How does a small protein grip a helical surface that mixes aromatic rings with charged side chains? Nonpolar groups favor burial, while charges need water or a partner, and a binder has to accommodate both. The target here is a DUF5082 domain-containing protein from Staphylococcus, and the binder is a 79-residue minibinder.

Target sequence: MDEQLIQKRLQLEETYDHKVQKCRRRISAIEEQILETRRFVDRTVEDYLTVSARRNYSQSSDNKAFYHIERFKDQEMKRLEHTKLEIEDEIKGLRQSYRREEESLDKEFRYE

Starting binder: MNEEIKKEAREGFEEVFKNAGDEDSVITLLDILQNIYARALRAGNVDPEELRKFFVELLAEFDEKAEEKEKEEKEKEEK

Folding the sequences together gives this model.
Amino acid sequence: MDEQLIQKRLQLEETYDHKVQKCRRRISAIEEQILETRRFVDRTVEDYLTVSARRNYSQSSDNKAFYHIERFKDQEMKRLEHTKLEIEDEIKGLRQSYRREEESLDKEFRYE
Amino acid sequence: MNEEIKKEAREGFEEVFKNAGDEDSVITLLDILQNIYARALRAGNVDPEELRKFFVELLAEFDEKAEEKEKEEKEKEEK
Repeated sequence: MDEQLIQKRLQLEETYDHKVQKCRRRISAIEEQILETRRFVDRTVEDYLTVSARRNYSQSSDNKAFYHIERFKDQEMKRLEHTKLEIEDEIKGLRQSYRREEESLDKEFRYE
Repeated sequence: MNEEIKKEAREGFEEVFKNAGDEDSVITLLDILQNIYARALRAGNVDPEELRKFFVELLAEFDEKAEEKEKEEKEKEEK
């Protein structure tokens, strides 16, 4: 195997690994945001019920509040999951590009 | 927390606090808090505990103004 080929393959692999690692850190951040959003929603329900009990709000008010909180939860969870799927698709694209470039190098320097 | 987000939050709360204690006003407050949370999350530079403390402060202010309105209404009825 040509020493030049070995160096080109190492550089290609390092570039690919770096880009994928950046994407995985972004996914980890999204996963933390999903957990934090669940905590925020749970706290918002608790805070509303405390105010409702203190101010003696109607069941109609409670139902409206729960609807608004649930709608917010659904919208934010959809946004976060969609972003995560986009990053996962980005990783797939990086892998496909890496495989194509690796094959191109192998054809150019086959067995040498 | 981002000072720009805090400033916008307090400006948005003025109308809600005029009607503190009202059932519809508390739902508007929830919508404002949720939107602030979503914006802070997208900005990526907000400490969740700092944001939580800010929200507790706003809810306490809402309750304080609601109590003030109840006291004023009772004083008017007694006069």

The structures are computational predictions, and every outcome is calculated from their interfaces rather than measured. Each design applies its changes to the running best, initially the starting binder, and is compared with it.

What happens when the binder takes V26D and R42D?

Prediction: Computed binding drops sharply, and the binder cannot be placed reliably. Its V26, in helix 2, normally rests against the target's Y48 and Y57, while its R42 forms a salt bridge with target E76. One aspartate would bring charge to aromatic rings and the other would face a like charge. Either could be responsible.

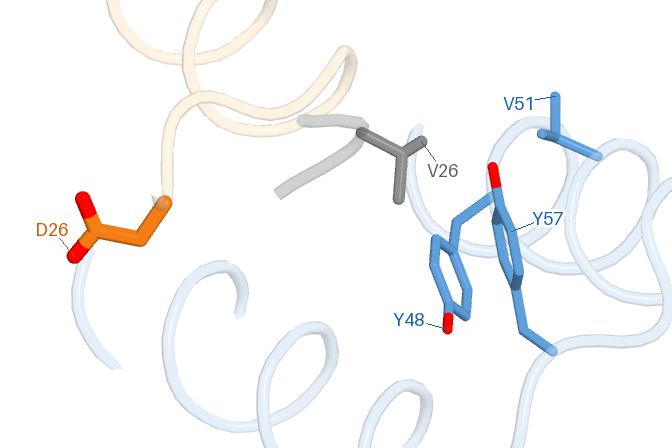
V26D laid onto the earlier design's pose near target Y48, V51 and Y57, with the old side chain gray, the new one orange and target residues blue. Here and below, any dashes link polar atoms that lie close in one sampled model; the discussion ignores those that don't recur across predictions.

How does I27S fare on its own?

Prediction: It comes out far behind, with no dependable binding geometry. Binder I27, in helix 2, lies against the target's K64, A65 and H68. Small, polar serine probably cannot replace that nonpolar surface.

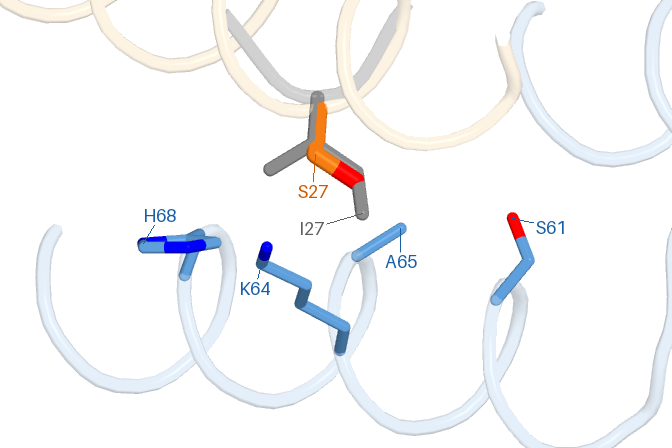
I27S beside target S61, K64, A65 and H68.

What do D22M, E23Q, L30I and Y37L do together?

Prediction: Computed binding falls steeply, and the placement becomes uncertain. Binder D22 only grazes target Y57, but the other positions are well engaged: E23 hydrogen-bonds to target S58, L30 meets target Y48, A65 and I69, and Y37 hydrogen-bonds to target T37 while touching F40 and F72. The loss cannot be assigned to one change.

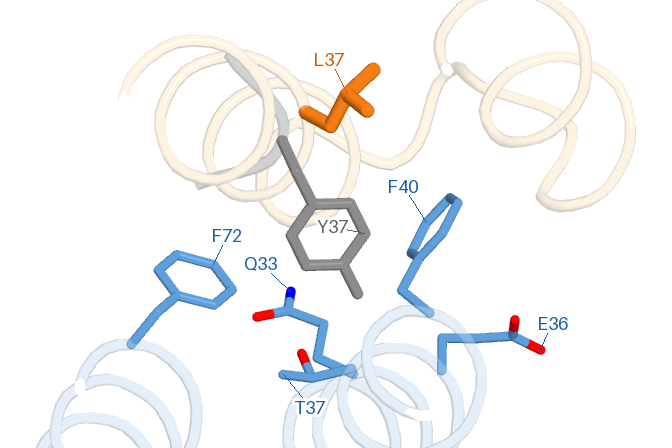
Y37L near target T37, F40 and F72.

Where do G21V and A66D leave the binder?

Prediction: They leave it behind the running best. The binder's loop residue 21 trades a backbone hydrogen bond to target Y57 for contact with target R55. In helix 3, D66 gives up alanine's contact with that arginine and forms no lasting salt bridge. Binder L30, F55 and L59 also lose contacts, suggesting a wider disturbance.

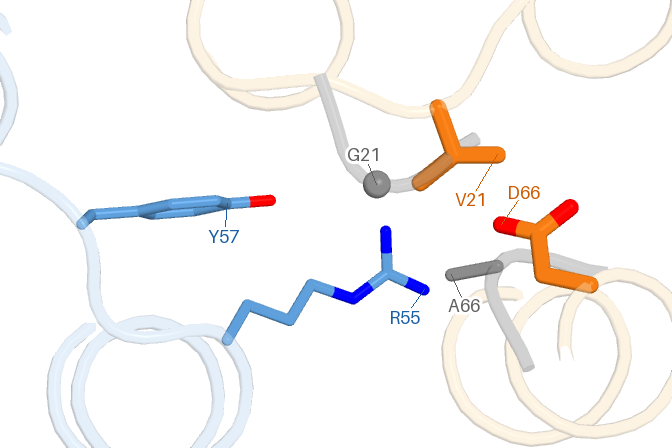
G21V and A66D with target R55 and Y57.

What is the effect of L41I with R52L?

Prediction: Computed binding goes down. Binder residue 41 still touches target Q33. Residue 52, in helix 3, leaves the like-charged target R43 for the ring of F40, and binder E49 gains a salt bridge to target R39. These shifts look favorable, so the contacts do not explain the loss.

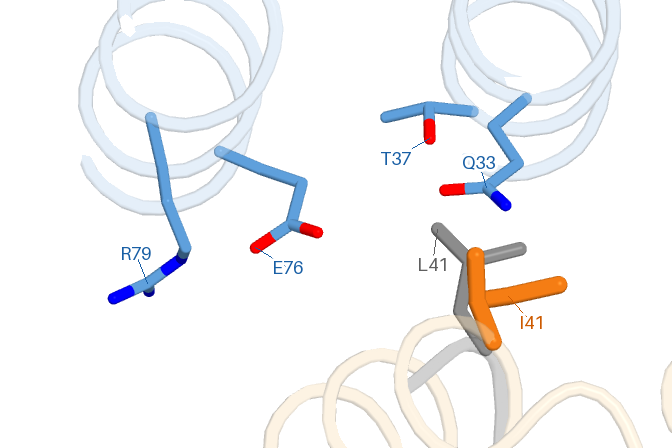
L41I near target Q33, T37, E76 and R79.

How do G21A, Y37A, R42A and E70S compare?

Prediction: This design comes out behind. The binder loses its hydrogen bonds from residues 21 and 37 to target Y57 and T37, and its salt bridges from residues 42 and 70 to target E76 and R55. Binder A37 still reaches target F72, but not F40. Contacts gained elsewhere apparently fail to compensate.

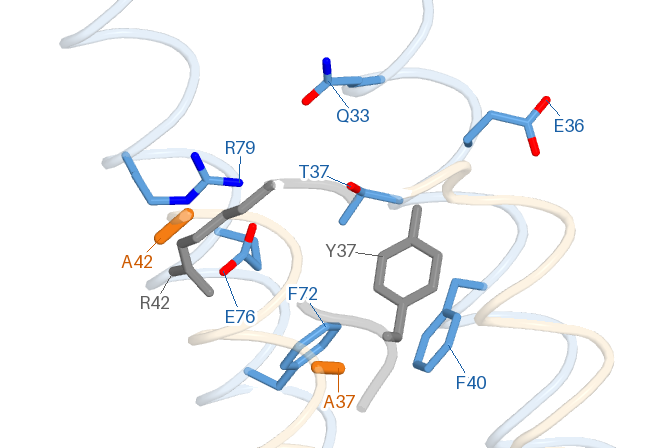
Y37A and R42A near target T37, F40, F72, E76 and R79.

What follows from D22G and A66K?

Prediction: Computed binding declines. Binder residue 22 remains marginal beside target Y57, while K66 places a positive charge next to target R55. Repulsion may contribute, as may the contacts lost by binder L30, F55 and L59, despite new salt bridges to target R43 and D47.

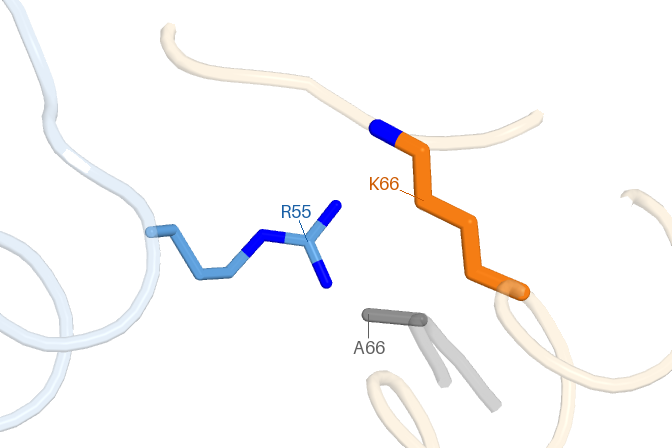
A66K beside target R55.

What does D22E do alone?

Prediction: It finishes about level, and the running best is kept. The longer acid in the binder's loop still only brushes target Y57, which probably explains the indifference. Binder L30 loses contact with target Y48 at no evident cost.

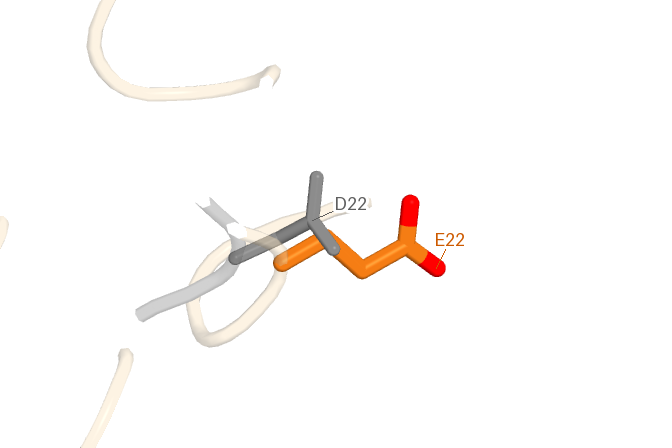
D22E, with no target residue close enough to be drawn.

How does the pair I27L and E70F perform?

Prediction: It falls behind. Binder L27 keeps target K64 and A65 but misses H68, hinting that shape matters here as well as hydrophobicity. Binder F70 finds no stable partner in place of the salt bridge to target R55, although binder E67 picks one up. Either change may carry the cost.

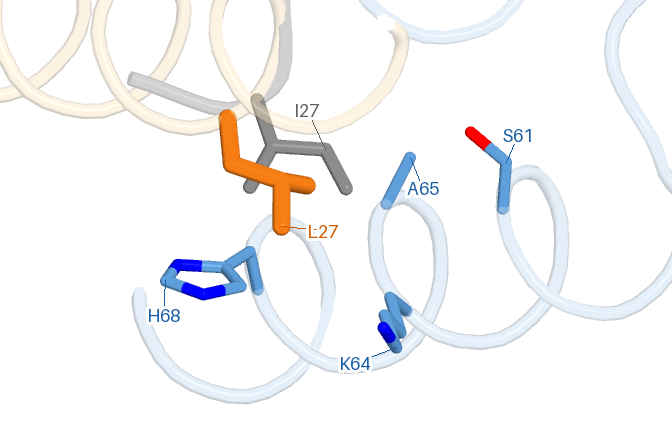
I27L beside target S61, K64, A65 and H68.

What comes of combining I27S, Q34N, F62I and E67N?

Prediction: Computed binding goes far down, leaving no trustworthy arrangement. The design shortens binder Q34, which lies against target F40 and F72, and alters the lightly engaged F62 and E67. Since I27S alone gives a similarly large loss, little can be learned about its companions.

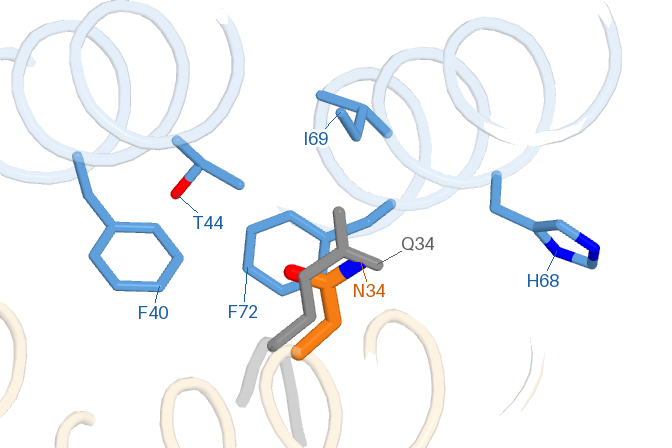
Q34N near target F40, T44, H68, I69 and F72.

What if the only change is Y37K?

Prediction: The design lands far behind and has no well-defined placement. Binder Y37 meets target T37, F40 and F72. The design containing alanine here stays docked, so missing the ring may not be the whole problem; a charge beside these aromatic residues is probably costly too.

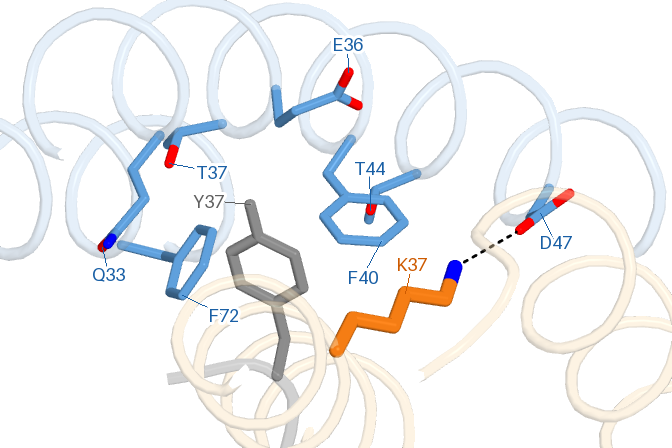
Y37K near target E36, T37, F40 and F72.

How does V26L alter the picture?

Prediction: It comes out ahead and becomes the running best. Binder L26 keeps target Y48 and Y57 and also reaches V51, so the longer nonpolar side chain probably fills this patch better. Elsewhere, binder R52 gains a salt bridge to target D47, while E23 loses a hydrogen bond to target S58 and L30 leaves target A65.

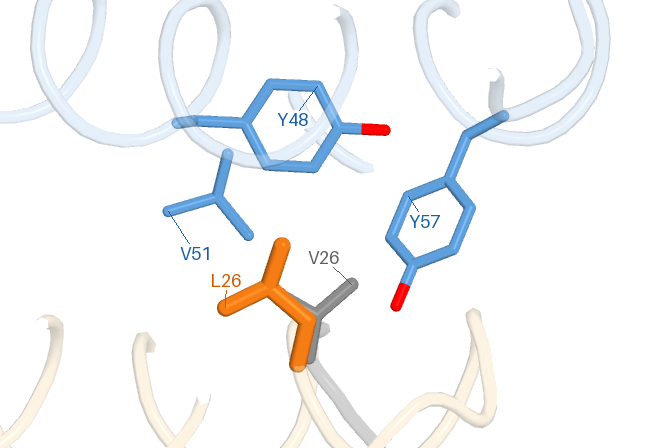
V26L beside target Y48, V51 and Y57.

With L26 carried forward, what do A66H and E67K do?

Prediction: Computed binding drops heavily, and the binder's position is unresolved. In the running best, binder A66 touches target R55 and E67 forms a salt bridge with it. Added bulk and a reversed charge could each disrupt that arrangement.

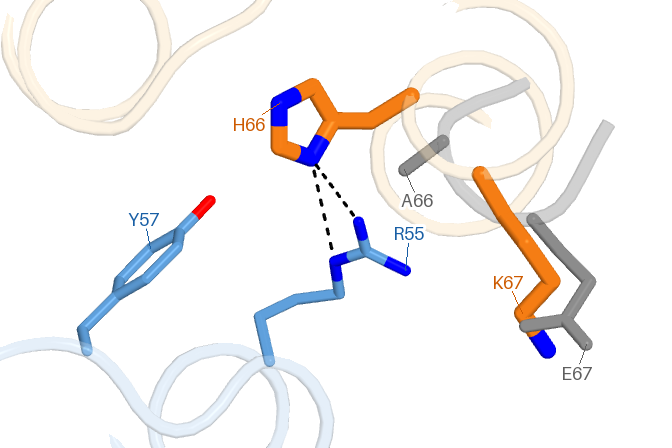
A66H and E67K near target R55 and Y57.

What is the result of Q34M with D63N?

Prediction: Computed binding goes up, making this the running best. Binder M34 keeps target F40 and F72 and adds H68 and I69, surroundings that suit a flexible nonpolar chain. Binder N63 gives up salt bridges to target R54 and R55 and touches V51, while binder E67 now pairs with target R54. Methionine is a plausible contributor, but neither change is tested alone.

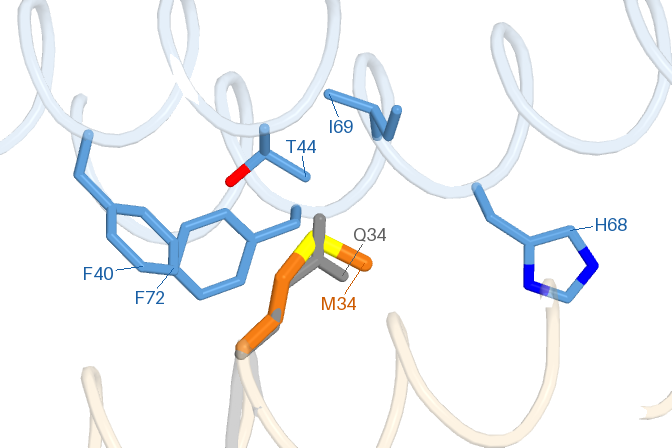
Q34M among target F40, T44, H68, I69 and F72.

With M34 and N63 added, how do L26D and I27T fare?

Prediction: They come out far behind, and the binder shifts on the target. Its D26 abandons target Y48 and V51 and hardly reaches Y57, while its T27 keeps target K64 and H68 but loses A65. As in earlier designs, polar replacements at these positions accompany a large loss.

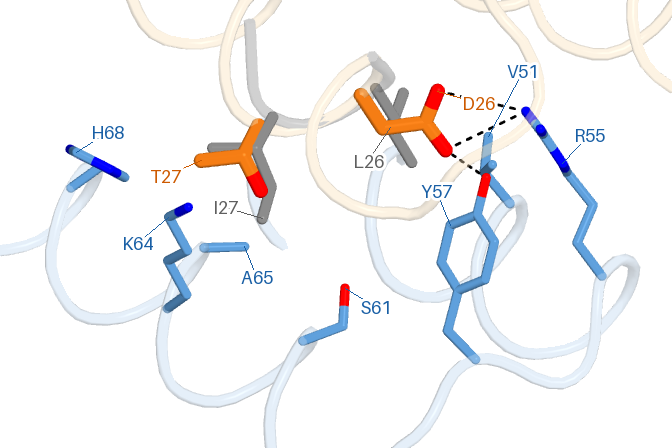
L26D and I27T near target V51, Y57, K64, A65 and H68.

What do N19D, Y37F, V56K and E72K yield?

Prediction: The design comes out ahead, and all these changes join the running best. Binder F37 stays against target T37 and F40, though it leaves E36 and F72 and has no hydroxyl for hydrogen bonding. Binder K56 newly touches the oppositely charged target D47, and binder A38 reaches target F72. Binder residues 19 and 72 have no persistent contact before or after. Hydrogen bonds to target T37, Y57 and S58 thus appear dispensable here, but no single change can be credited.

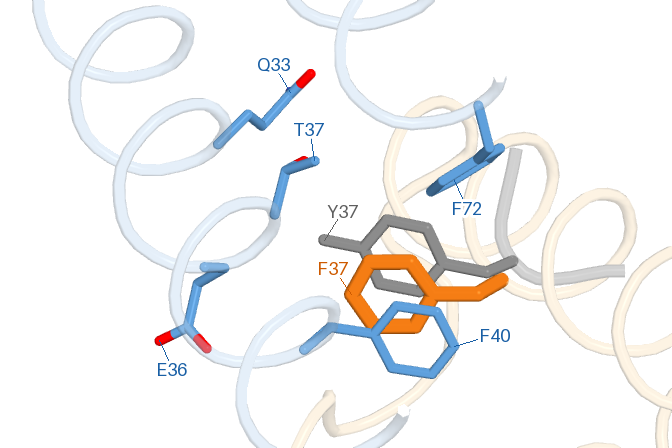
Y37F near target E36, T37, F40 and F72.

How does F55H compare?

Prediction: Computed binding goes down. Binder F55, in helix 3, sits against target F40, which the smaller, more polar histidine only skims. Binder R52 leaves that ring as well. Hydrogen bonds to target Y57 and S58 return, but apparently cannot offset the poorer nonpolar fit.

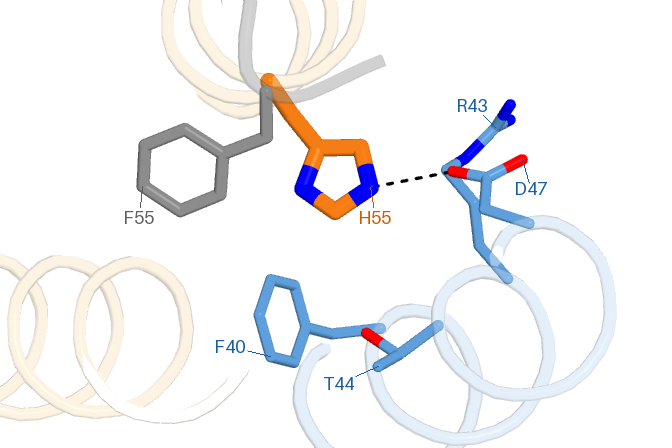
F55H near target F40, R43, T44 and D47.

The best design overall carries N19D, V26L, Q34M, Y37F, V56K, D63N and E72K. It comes out far ahead of the start in the prediction, with a confidently modelled interface.

Final binder: MNEEIKKEAREGFEEVFKDAGDEDSLITLLDILMNIFARALRAGNVDPEELRKFFKELLAEFNEKAEEKEKKEKEKEEK

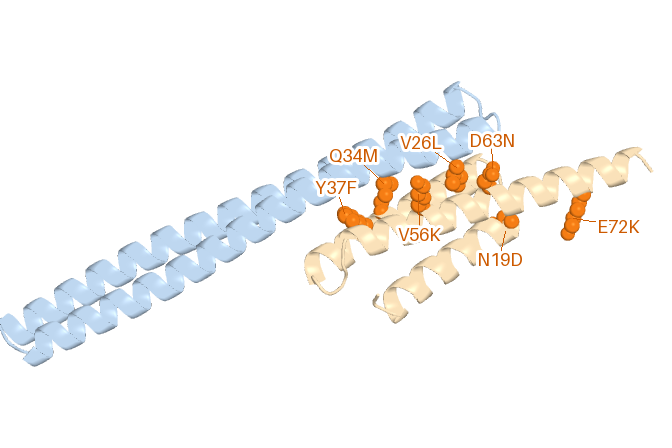
The final complex, with the target pale blue, the binder pale orange and side chains that differ from the start as orange spheres.

For this target, the predictions favor nonpolar side chains along binder helix 2: leucine at 26 against target Y48, V51 and Y57, and isoleucine at 27 against target K64, A65 and H68. Binder phenylalanine 55 covers target F40, joined by methionine at 34 and phenylalanine at 37, although those two are favored only in combination with other changes.

Around this core, the best model pairs binder D24, R42, R52, E67 and E70 with target K64, E76, E36, R54 and R55, respectively; the individual value of these salt bridges is untested. The predictions disfavor serine at binder position 27, lysine at 37 and histidine at 55. Combined changes also argue against aspartate at 26 and against bulk or positive charge at 66 and 67, beside target R55.